Substitutions in a nanobody against a DUF1902 protein

The target is a DUF1902 domain-containing protein from Nitrobacteraceae.

Target sequence: MTINHPNAKSIWTTIEIDKDGVETVLVVETDLELNAAAPAFDVAKVDALIEAAMKGFATSGGTIDRVHLVPVR

Starting nanobody, numbered sequentially along the chain: QVQLVESGGGLVQPGGSLRLSCAASGRSDYLDSILAMAWFRQAPGQGLEAVATIDSNGDPIYYADSVKGRFTISRDNSKNTLYLQMNSLRAEDTAVYYCAALIDDGGLSYQWGQGTLVTVSS

Structure prediction before any mutation:
């Protein structure tokens, strides 16, 4: 496990390039509910996951511009 | 995406107060996709810490234990502006404070601004 949080199943960095520049994105695979309309959706749980992911994913070379959450397969 | 611009940081003595502001701008459909806004902070040599979160209705839903009773998160939806009122500041509150938005963009993403430095020092 790359981070110390039960809902963070995997974590990686990707680079997104568009007309406006380069964006470094931290991607977190999670079993948290990600559909904002669903009753189980809980922003406080999402915030805790983001904090744990950022604390657990130390990079020496750059900043993360955005964190993107994806569901487990 | 939206642009998030923090302001209000500076040097303050222990026991002092500051109010941070964050202006969210961009196309209205992106702004309407914001589900929540938050303040995070990063002290020198430390990891990122969630400070406070407010939902899209303007109801605070989280405060870190270290700031409860001293900090107040609020927002003005008519201006798309997020605030953090910081009272009774301590040296350990020294950090770069980041405004963040949780956005429904076909997935779920947190995006943040450039940060504003708060230094609490005698």
């Amino acid at each position: 496990m790359t981070i110390n949080h039960p809902n963070a199943k995997s974590i990686w960095t990707t680079i997104e390039i568009d007309k406006d520049g380069v964006e470094t994105v931290l991607v977190v695979e999670t079993d948290l509910e990600l559909n904002a309309a669903a009753p189980a959706f809980d922003v406080a749980k999402v915030d805790a996951l983001i904090e744990a992911a950022m604390k657990g994913f130390a990079t020496s070379g750059g900043t993360i511009d955005r964190v993107h959450l994806v569901p487990v397969r | 995406q939206v642009q998030l611009v923090e302001s209000g940081g500076g040097l303050v003595q222990p026991g002092g107060s500051l109010r941070l502001s964050c202006a969210a701008s961009g196309r209205s459909d992106y702004l309407d996709s914001i589900l929540a806004m938050a303040w995070f902070r990063q002290a020198p040599g430390q990891g990122l810490e969630a400070v406070a979160t407010i939902d899209s209705n303007g109801d605070p839903i989280y405060y870190a234990d270290s700031v409860k009773g001293r900090f107040t998160i609020s927002r003005d939806n008519s201006k798309n502006t997020l605030y953090l009122q910081m009272n009774s500041l301590r040296a350990e509150d020294t950090a770069v404070y980041y405004c963040a938005a949780l956005i429904d963009d076909g997935g779920l993403s947190y995006q943040w601004g450039q940060g504003t430095l708060v230094t609490v020092s005698s």

Every structure and outcome here reflects how a predictive model sees the interface, and none is a laboratory measurement.

Trial 1. S to I at position 109, in the nanobody's CDR3, decreases predicted affinity relative to the starting design. The serine hydrogen bonds to target R66 and H68, neighbours on one face of a strand, and also rests against R66. With isoleucine, the nanobody cannot be placed reliably on the target. The missing hydroxyl and the added bulk are both plausible causes, and S109 stays.

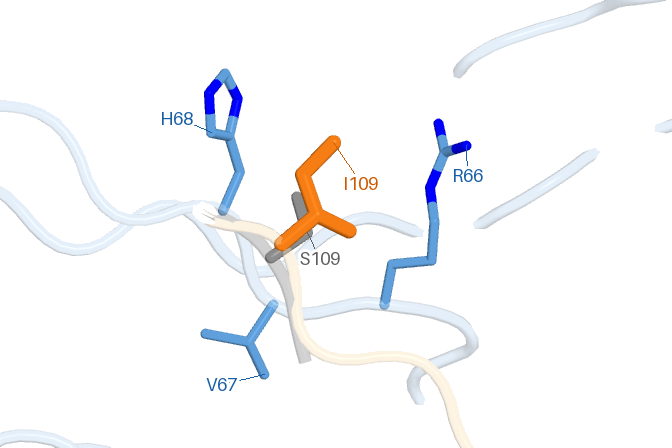
S to I at position 109 beside target R66, V67 and H68, with the old side chain in gray, the new one in orange and target residues in blue. These views use one predicted model apiece and draw its polar contacts as dashes; the discussion ignores those that don't recur across predictions.

Trial 2. D to E at position 105, also in CDR3, leaves predicted affinity about the same. Aspartate forms a salt bridge with target R66, and glutamate, one methylene longer, forms it too. The extra reach appears to add nothing, so the starting design remains the best design so far.

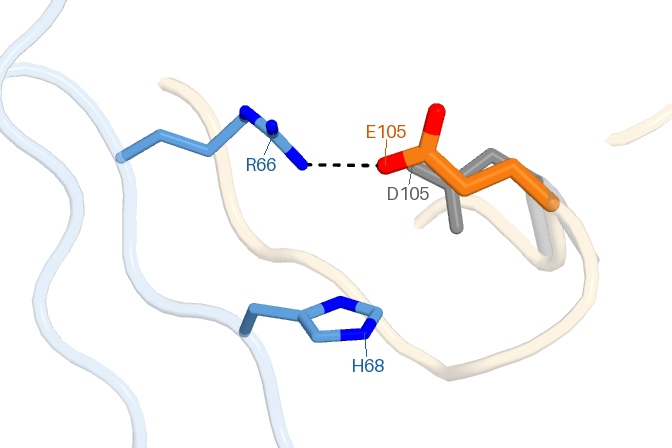
D to E at position 105, with target R66 and H68.

Trial 3. D to Y at position 105 is expected to enhance affinity. The salt bridge to target R66 disappears, and the tyrosine finds no lasting partner on the target, so the contacts do not explain the gain. The result does suggest that a salt bridge can look useful and still be dispensable. Y105 is carried forward.

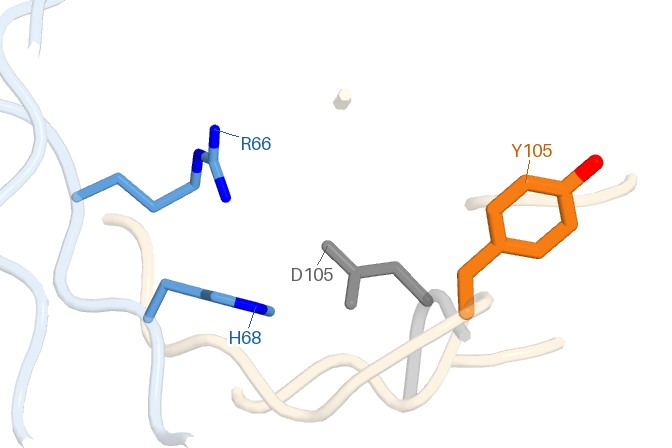
D to Y at position 105, with target R66 and H68.

Trial 4. With L to I at position 102, in CDR3, the variant scores below the best design so far. Leucine sits against V43 on a target helix, whereas isoleucine only grazes target D47. Binder L108 also loses its contact with target L34. Moving the side chain's branch closer to the backbone may alter how the surrounding loop fits, and L102 is retained.

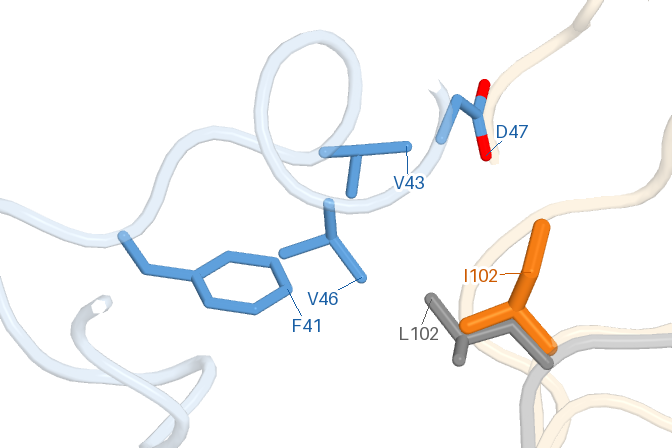
L to I at position 102, with target F41, V43, V46 and D47.

Trial 5. L to V at position 35, in CDR1, makes little difference to predicted affinity. Leucine touches both A36 and F41 in a target loop, while the shorter valine reaches only target A36. This position's contact with F41 therefore seems to matter little. The best design so far keeps L35.

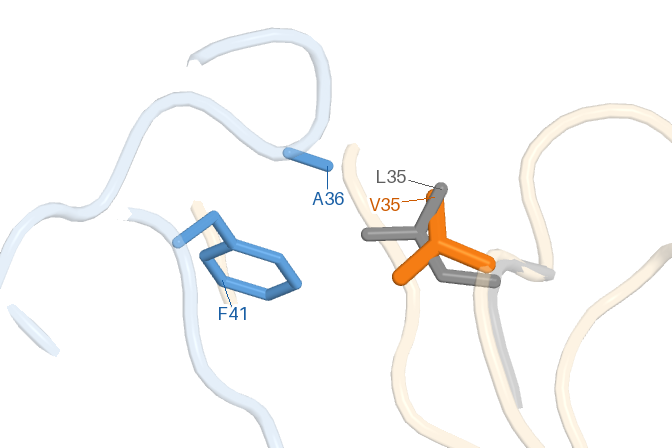
L to V at position 35, with target A36 and F41.

Trial 6. Three substitutions come together: L to A at position 35, D to G at position 104 and Q to Y at position 111. Predicted affinity decreases sharply. Binder A35 only brushes target A36, where leucine lay against A36 and F41. In CDR3, G104 gives up the aspartate's faint contact with target A36, and Y111 leans on target R66 as glutamine did. Binder L108 also comes away from target F41. Reduced hydrophobic cover for F41 and a more flexible CDR3 could both contribute, but the trial cannot separate them. None of the three is kept.

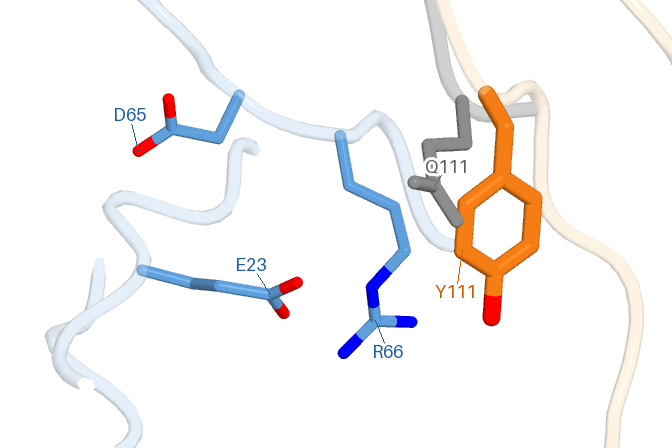
Q to Y at position 111, with target E23, D65 and R66.

Trial 7. Combining A to E at position 36, G to D at position 107 and S to A at position 109 is expected to reduce affinity greatly. Beforehand, binder A36 in CDR1 lies against target V43, G107 lightly touches target H68, and S109 hydrogen bonds to target R66 and H68. The variant has no dependable binding arrangement, so its contacts are unknown. Alanine cannot make the serine's side-chain hydrogen bonds, and the two acids bring bulk and charge to sites that held very small residues. Any of these changes might be responsible, and all are dropped.

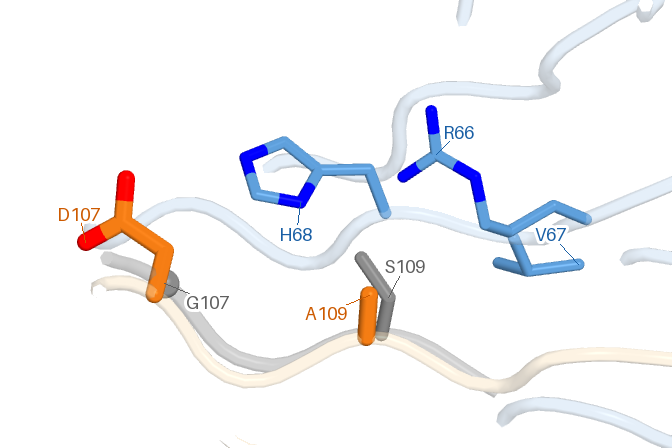
S to A at position 109 and G to D at position 107, laid onto the earlier design's pose, with target R66, V67 and H68.

Trial 8. A variant with L to Y at position 35, G to P at position 107 and L to I at position 108 scores far below the best design so far. Binder L108 normally nestles among target L34, F41 and L69, while its backbone hydrogen bonds to target H68 and to the backbone of L69. Binder L35 shares the contact with F41, and G107 skims H68. After the substitutions, the model is unsure where the nanobody sits. Proline may distort the backbone next to the strand pairing, or either of the other side chains may fit poorly. The variant is set aside.

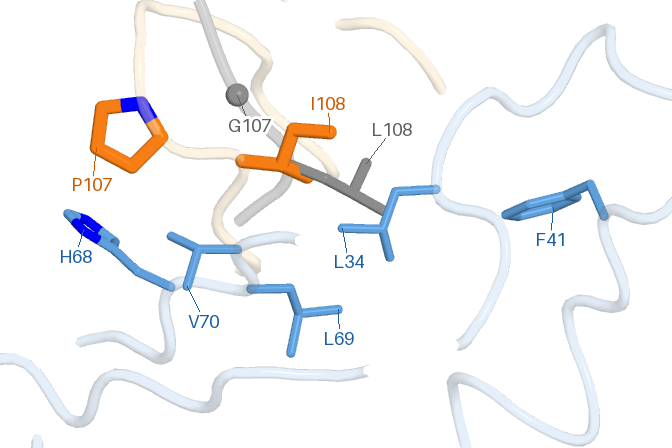
L to I at position 108 and G to P at position 107, with target L34, F41, H68, L69 and V70.

Trial 9. Y to W at position 62, in CDR2, increases predicted affinity. Tyrosine has no consistent contact with the target, but tryptophan settles against A44 on the target helix. Alanine's small side chain leaves room for a broad ring to approach, and the larger indole probably spans a gap that tyrosine leaves open. W62 joins Y105 in the best design so far.

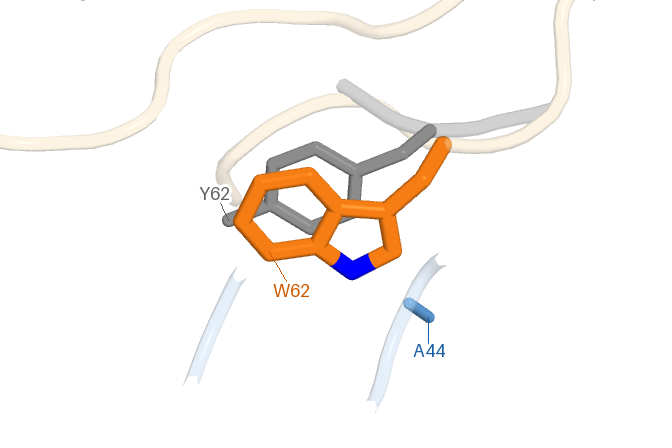
Y to W at position 62, with target A44.

Trial 10. When W to N at position 62, S to F at position 109 and Y to M at position 110 are made together, predicted affinity decreases steeply. N62 scarcely reaches target A44. F109 lies against target R66 and H68 but lacks the serine's hydrogen bonds. M110 keeps the backbone pairing with target V67 and the contact with I50, yet loses the tyrosine's packing with target V46 and D47 and its hydrogen bond to D47. Elsewhere, binder Q1 parts from target R66, binder F40 parts from target I50, and the L108 backbone no longer bonds to target H68. With losses so widespread, no single substitution can be blamed, and none is retained.

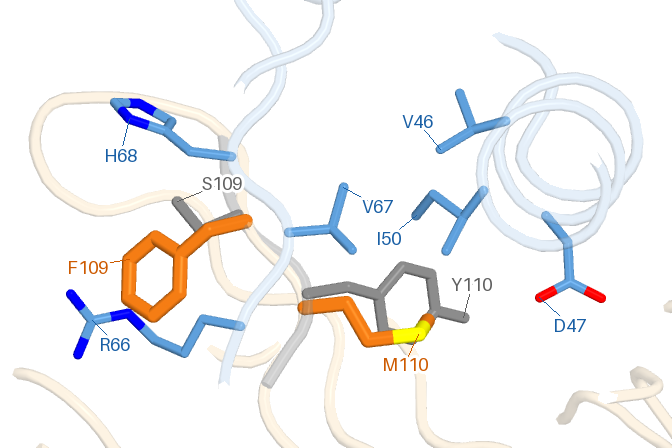
Y to M at position 110 and S to F at position 109, with target V46, D47, I50, R66, V67 and H68.

Trial 11. A to M at position 36, T to N at position 53 and W to T at position 62 are jointly expected to reduce affinity by a wide margin. All three original residues face the target helix: binder A36 now just touches V43, T53 in CDR2 hydrogen bonds to D47, and W62 covers A44. No trustworthy placement emerges for the variant. Threonine presumably lacks the tryptophan's reach, while the other changes may crowd the helix or disturb the bond to D47. The best design so far is unchanged.

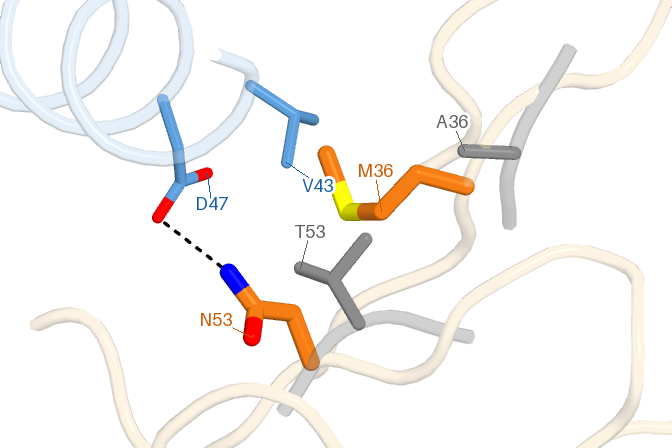
T to N at position 53 and A to M at position 36, with target V43 and D47.

Trial 12. L to V at position 35, T to Y at position 53 and L to V at position 108 produce a large decrease in predicted affinity. The modelled complex is too uncertain to show new contacts. V35 was tolerated alone in trial 5, so suspicion falls mainly on the other two substitutions. Tyrosine may be too large for the spot where T53 bonds to target D47, and valine may be too short to replace L108 among target L34, F41 and L69. This set is not carried forward.

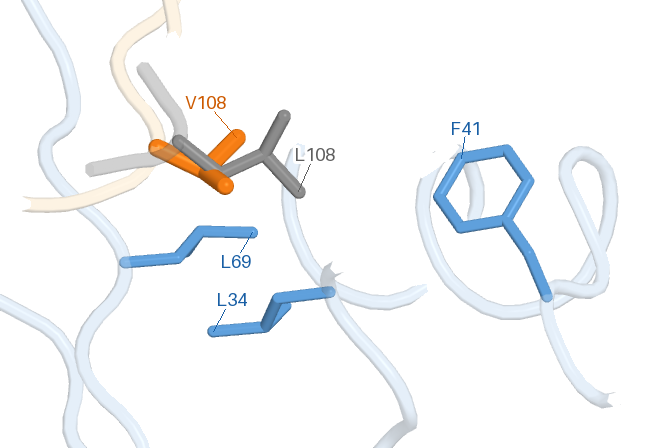
L to V at position 108, with target L34, F41 and L69.

Trial 13. Y to Q at position 110, in CDR3, scores far below the best design so far. The tyrosine links two parts of the target: its side chain lies against helix residues V46, D47 and I50 and hydrogen bonds to D47, while its backbone pairs with strand residue V67. With glutamine, the model finds no convincing way to dock the nanobody. Glutamine can form hydrogen bonds but has no broad nonpolar face, which suggests that the ring matters here. This single substitution ties the loss to position 110, and Y110 stays.

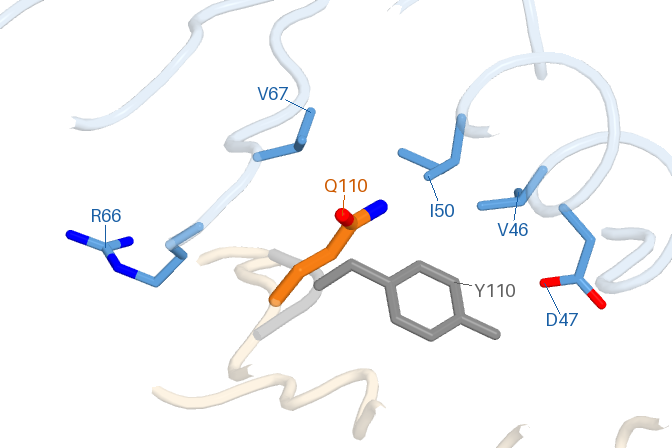
Y to Q at position 110, laid onto the earlier design's pose, with target V46, D47, I50, R66 and V67.

Trial 14. After D to Q at position 104, predicted affinity is essentially unchanged. Aspartate makes only glancing contact with target A36, whereas the longer glutamine hydrogen bonds to the backbone of target L34 and A36. Its amide can donate hydrogen bonds, which a charged aspartate side chain cannot. Such bonds may do little more than replace bonds to water, which could explain the flat result. The best design so far keeps D104.

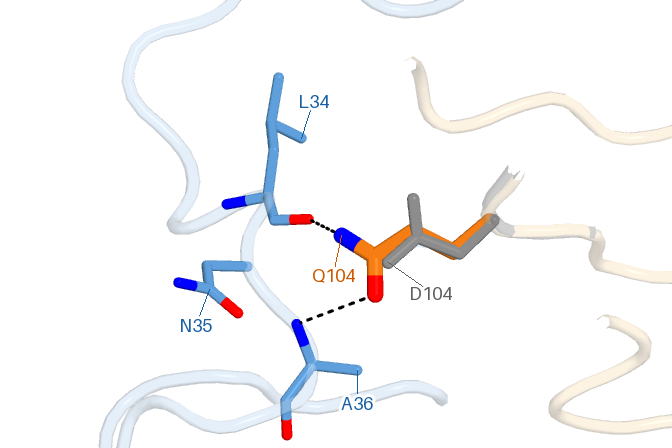
D to Q at position 104, with target L34, N35 and A36.

Trial 15. L to I at position 102, now in a design carrying W62, scores about level with the best design so far. Leucine's packing with target V43 gives way to light contact with V43 and D47. Binder T53 now rests against V43, and Y110 gains a contact with target L69 and a hydrogen bond to the D47 backbone. In exchange, binder L35, L108 and Q111 lose their contacts with target A36, L34 and R66, respectively. Gains and losses seem to cancel, and the substitution is not kept. The contrast with trial 4 suggests that its effect depends on the surrounding sequence.

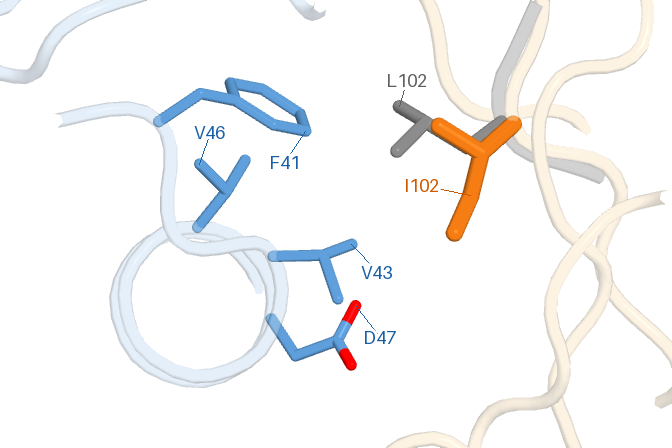
L to I at position 102, with target F41, V43, V46 and D47.

Trial 16. Together, L to V at position 35, L to I at position 102 and D to Q at position 104 are expected to enhance affinity. V35 holds on to target A36 but not F41, and I102 trades packing with target V43 for light contact with V43 and D47. Where aspartate only grazed the target loop, Q104 bonds to the backbone of L34 and A36 and also lies against N35. Elsewhere, the backbone of binder A50 gains a hydrogen bond to target E51, T53 meets target V43, and Y110 bonds to the target D47 backbone. Binder Q111 and W112 lose contact with target R66 and D65, respectively. Each substitution was neutral when last tried alone, so the benefit seems to belong to the combination, perhaps through a small shift in how the nanobody sits. All three are kept.

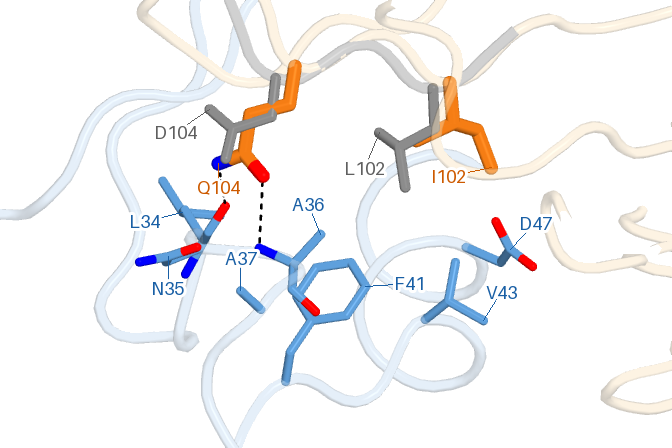
D to Q at position 104 and L to I at position 102, with target L34, N35, A36, A37, F41, V43 and D47.

The design from trial 16 is the best overall and scores far above the starting design. It carries L to V at position 35, Y to W at position 62, L to I at position 102, D to Q at position 104 and D to Y at position 105, and its interface is predicted with confidence.

Final sequence: QVQLVESGGGLVQPGGSLRLSCAASGRSDYLDSIVAMAWFRQAPGQGLEAVATIDSNGDPIWYADSVKGRFTISRDNSKNTLYLQMNSLRAEDTAVYYCAAIIQYGGLSYQWGQGTLVTVSS

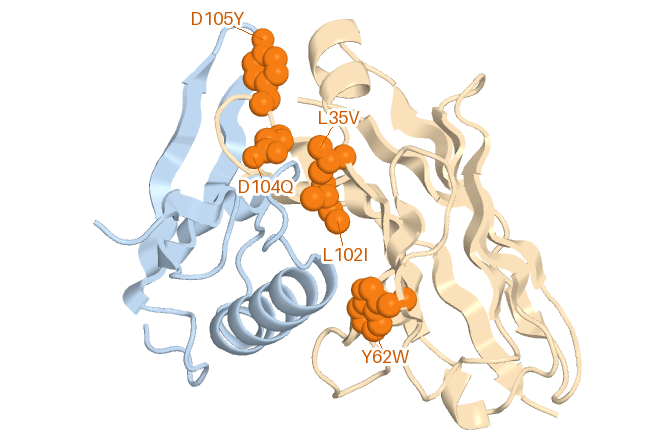
The whole final complex, with the target in pale blue, the binder in pale orange and the side chains that differ from the start as orange spheres.

Against this target, the predictions favor a CDR3 that pairs its backbone with the target strand at V67 and L69 and presents three particular side chains. Leucine at binder position 108 fills the hydrophobic patch of target L34, F41 and L69. Serine at 109 offers a small hydroxyl group to target R66 and H68. Tyrosine at 110 lays a ring against the target helix and bonds to D47. Single substitutions support the preferences at 109 and 110, while the case for 108 rests on its contacts and on combined changes.

Around that core, the predictions favor broad coverage of the helix, with tryptophan at binder position 62 over target A44 and a compact hydrogen-bonding threonine at 53 beside target D47. Binder F40, L48, I61 and W112, which were never varied, add nonpolar contacts across target V43, I50 and M54. Glutamine at 104 reaches the backbone of the target loop and is favored in company with valine at 35 and isoleucine at 102. At 105, tyrosine is preferred to either acid, although no contact explains why.

The predictions argue against replacing S109 with a hydrophobic side chain or removing the ring at 110. Less certainly, because these changes came only in groups, they also disfavor alanine or tyrosine at binder position 35, larger residues at 36 and 53, small polar residues at 62, glycine at 104, aspartate or proline at 107, and beta-branched residues at 108.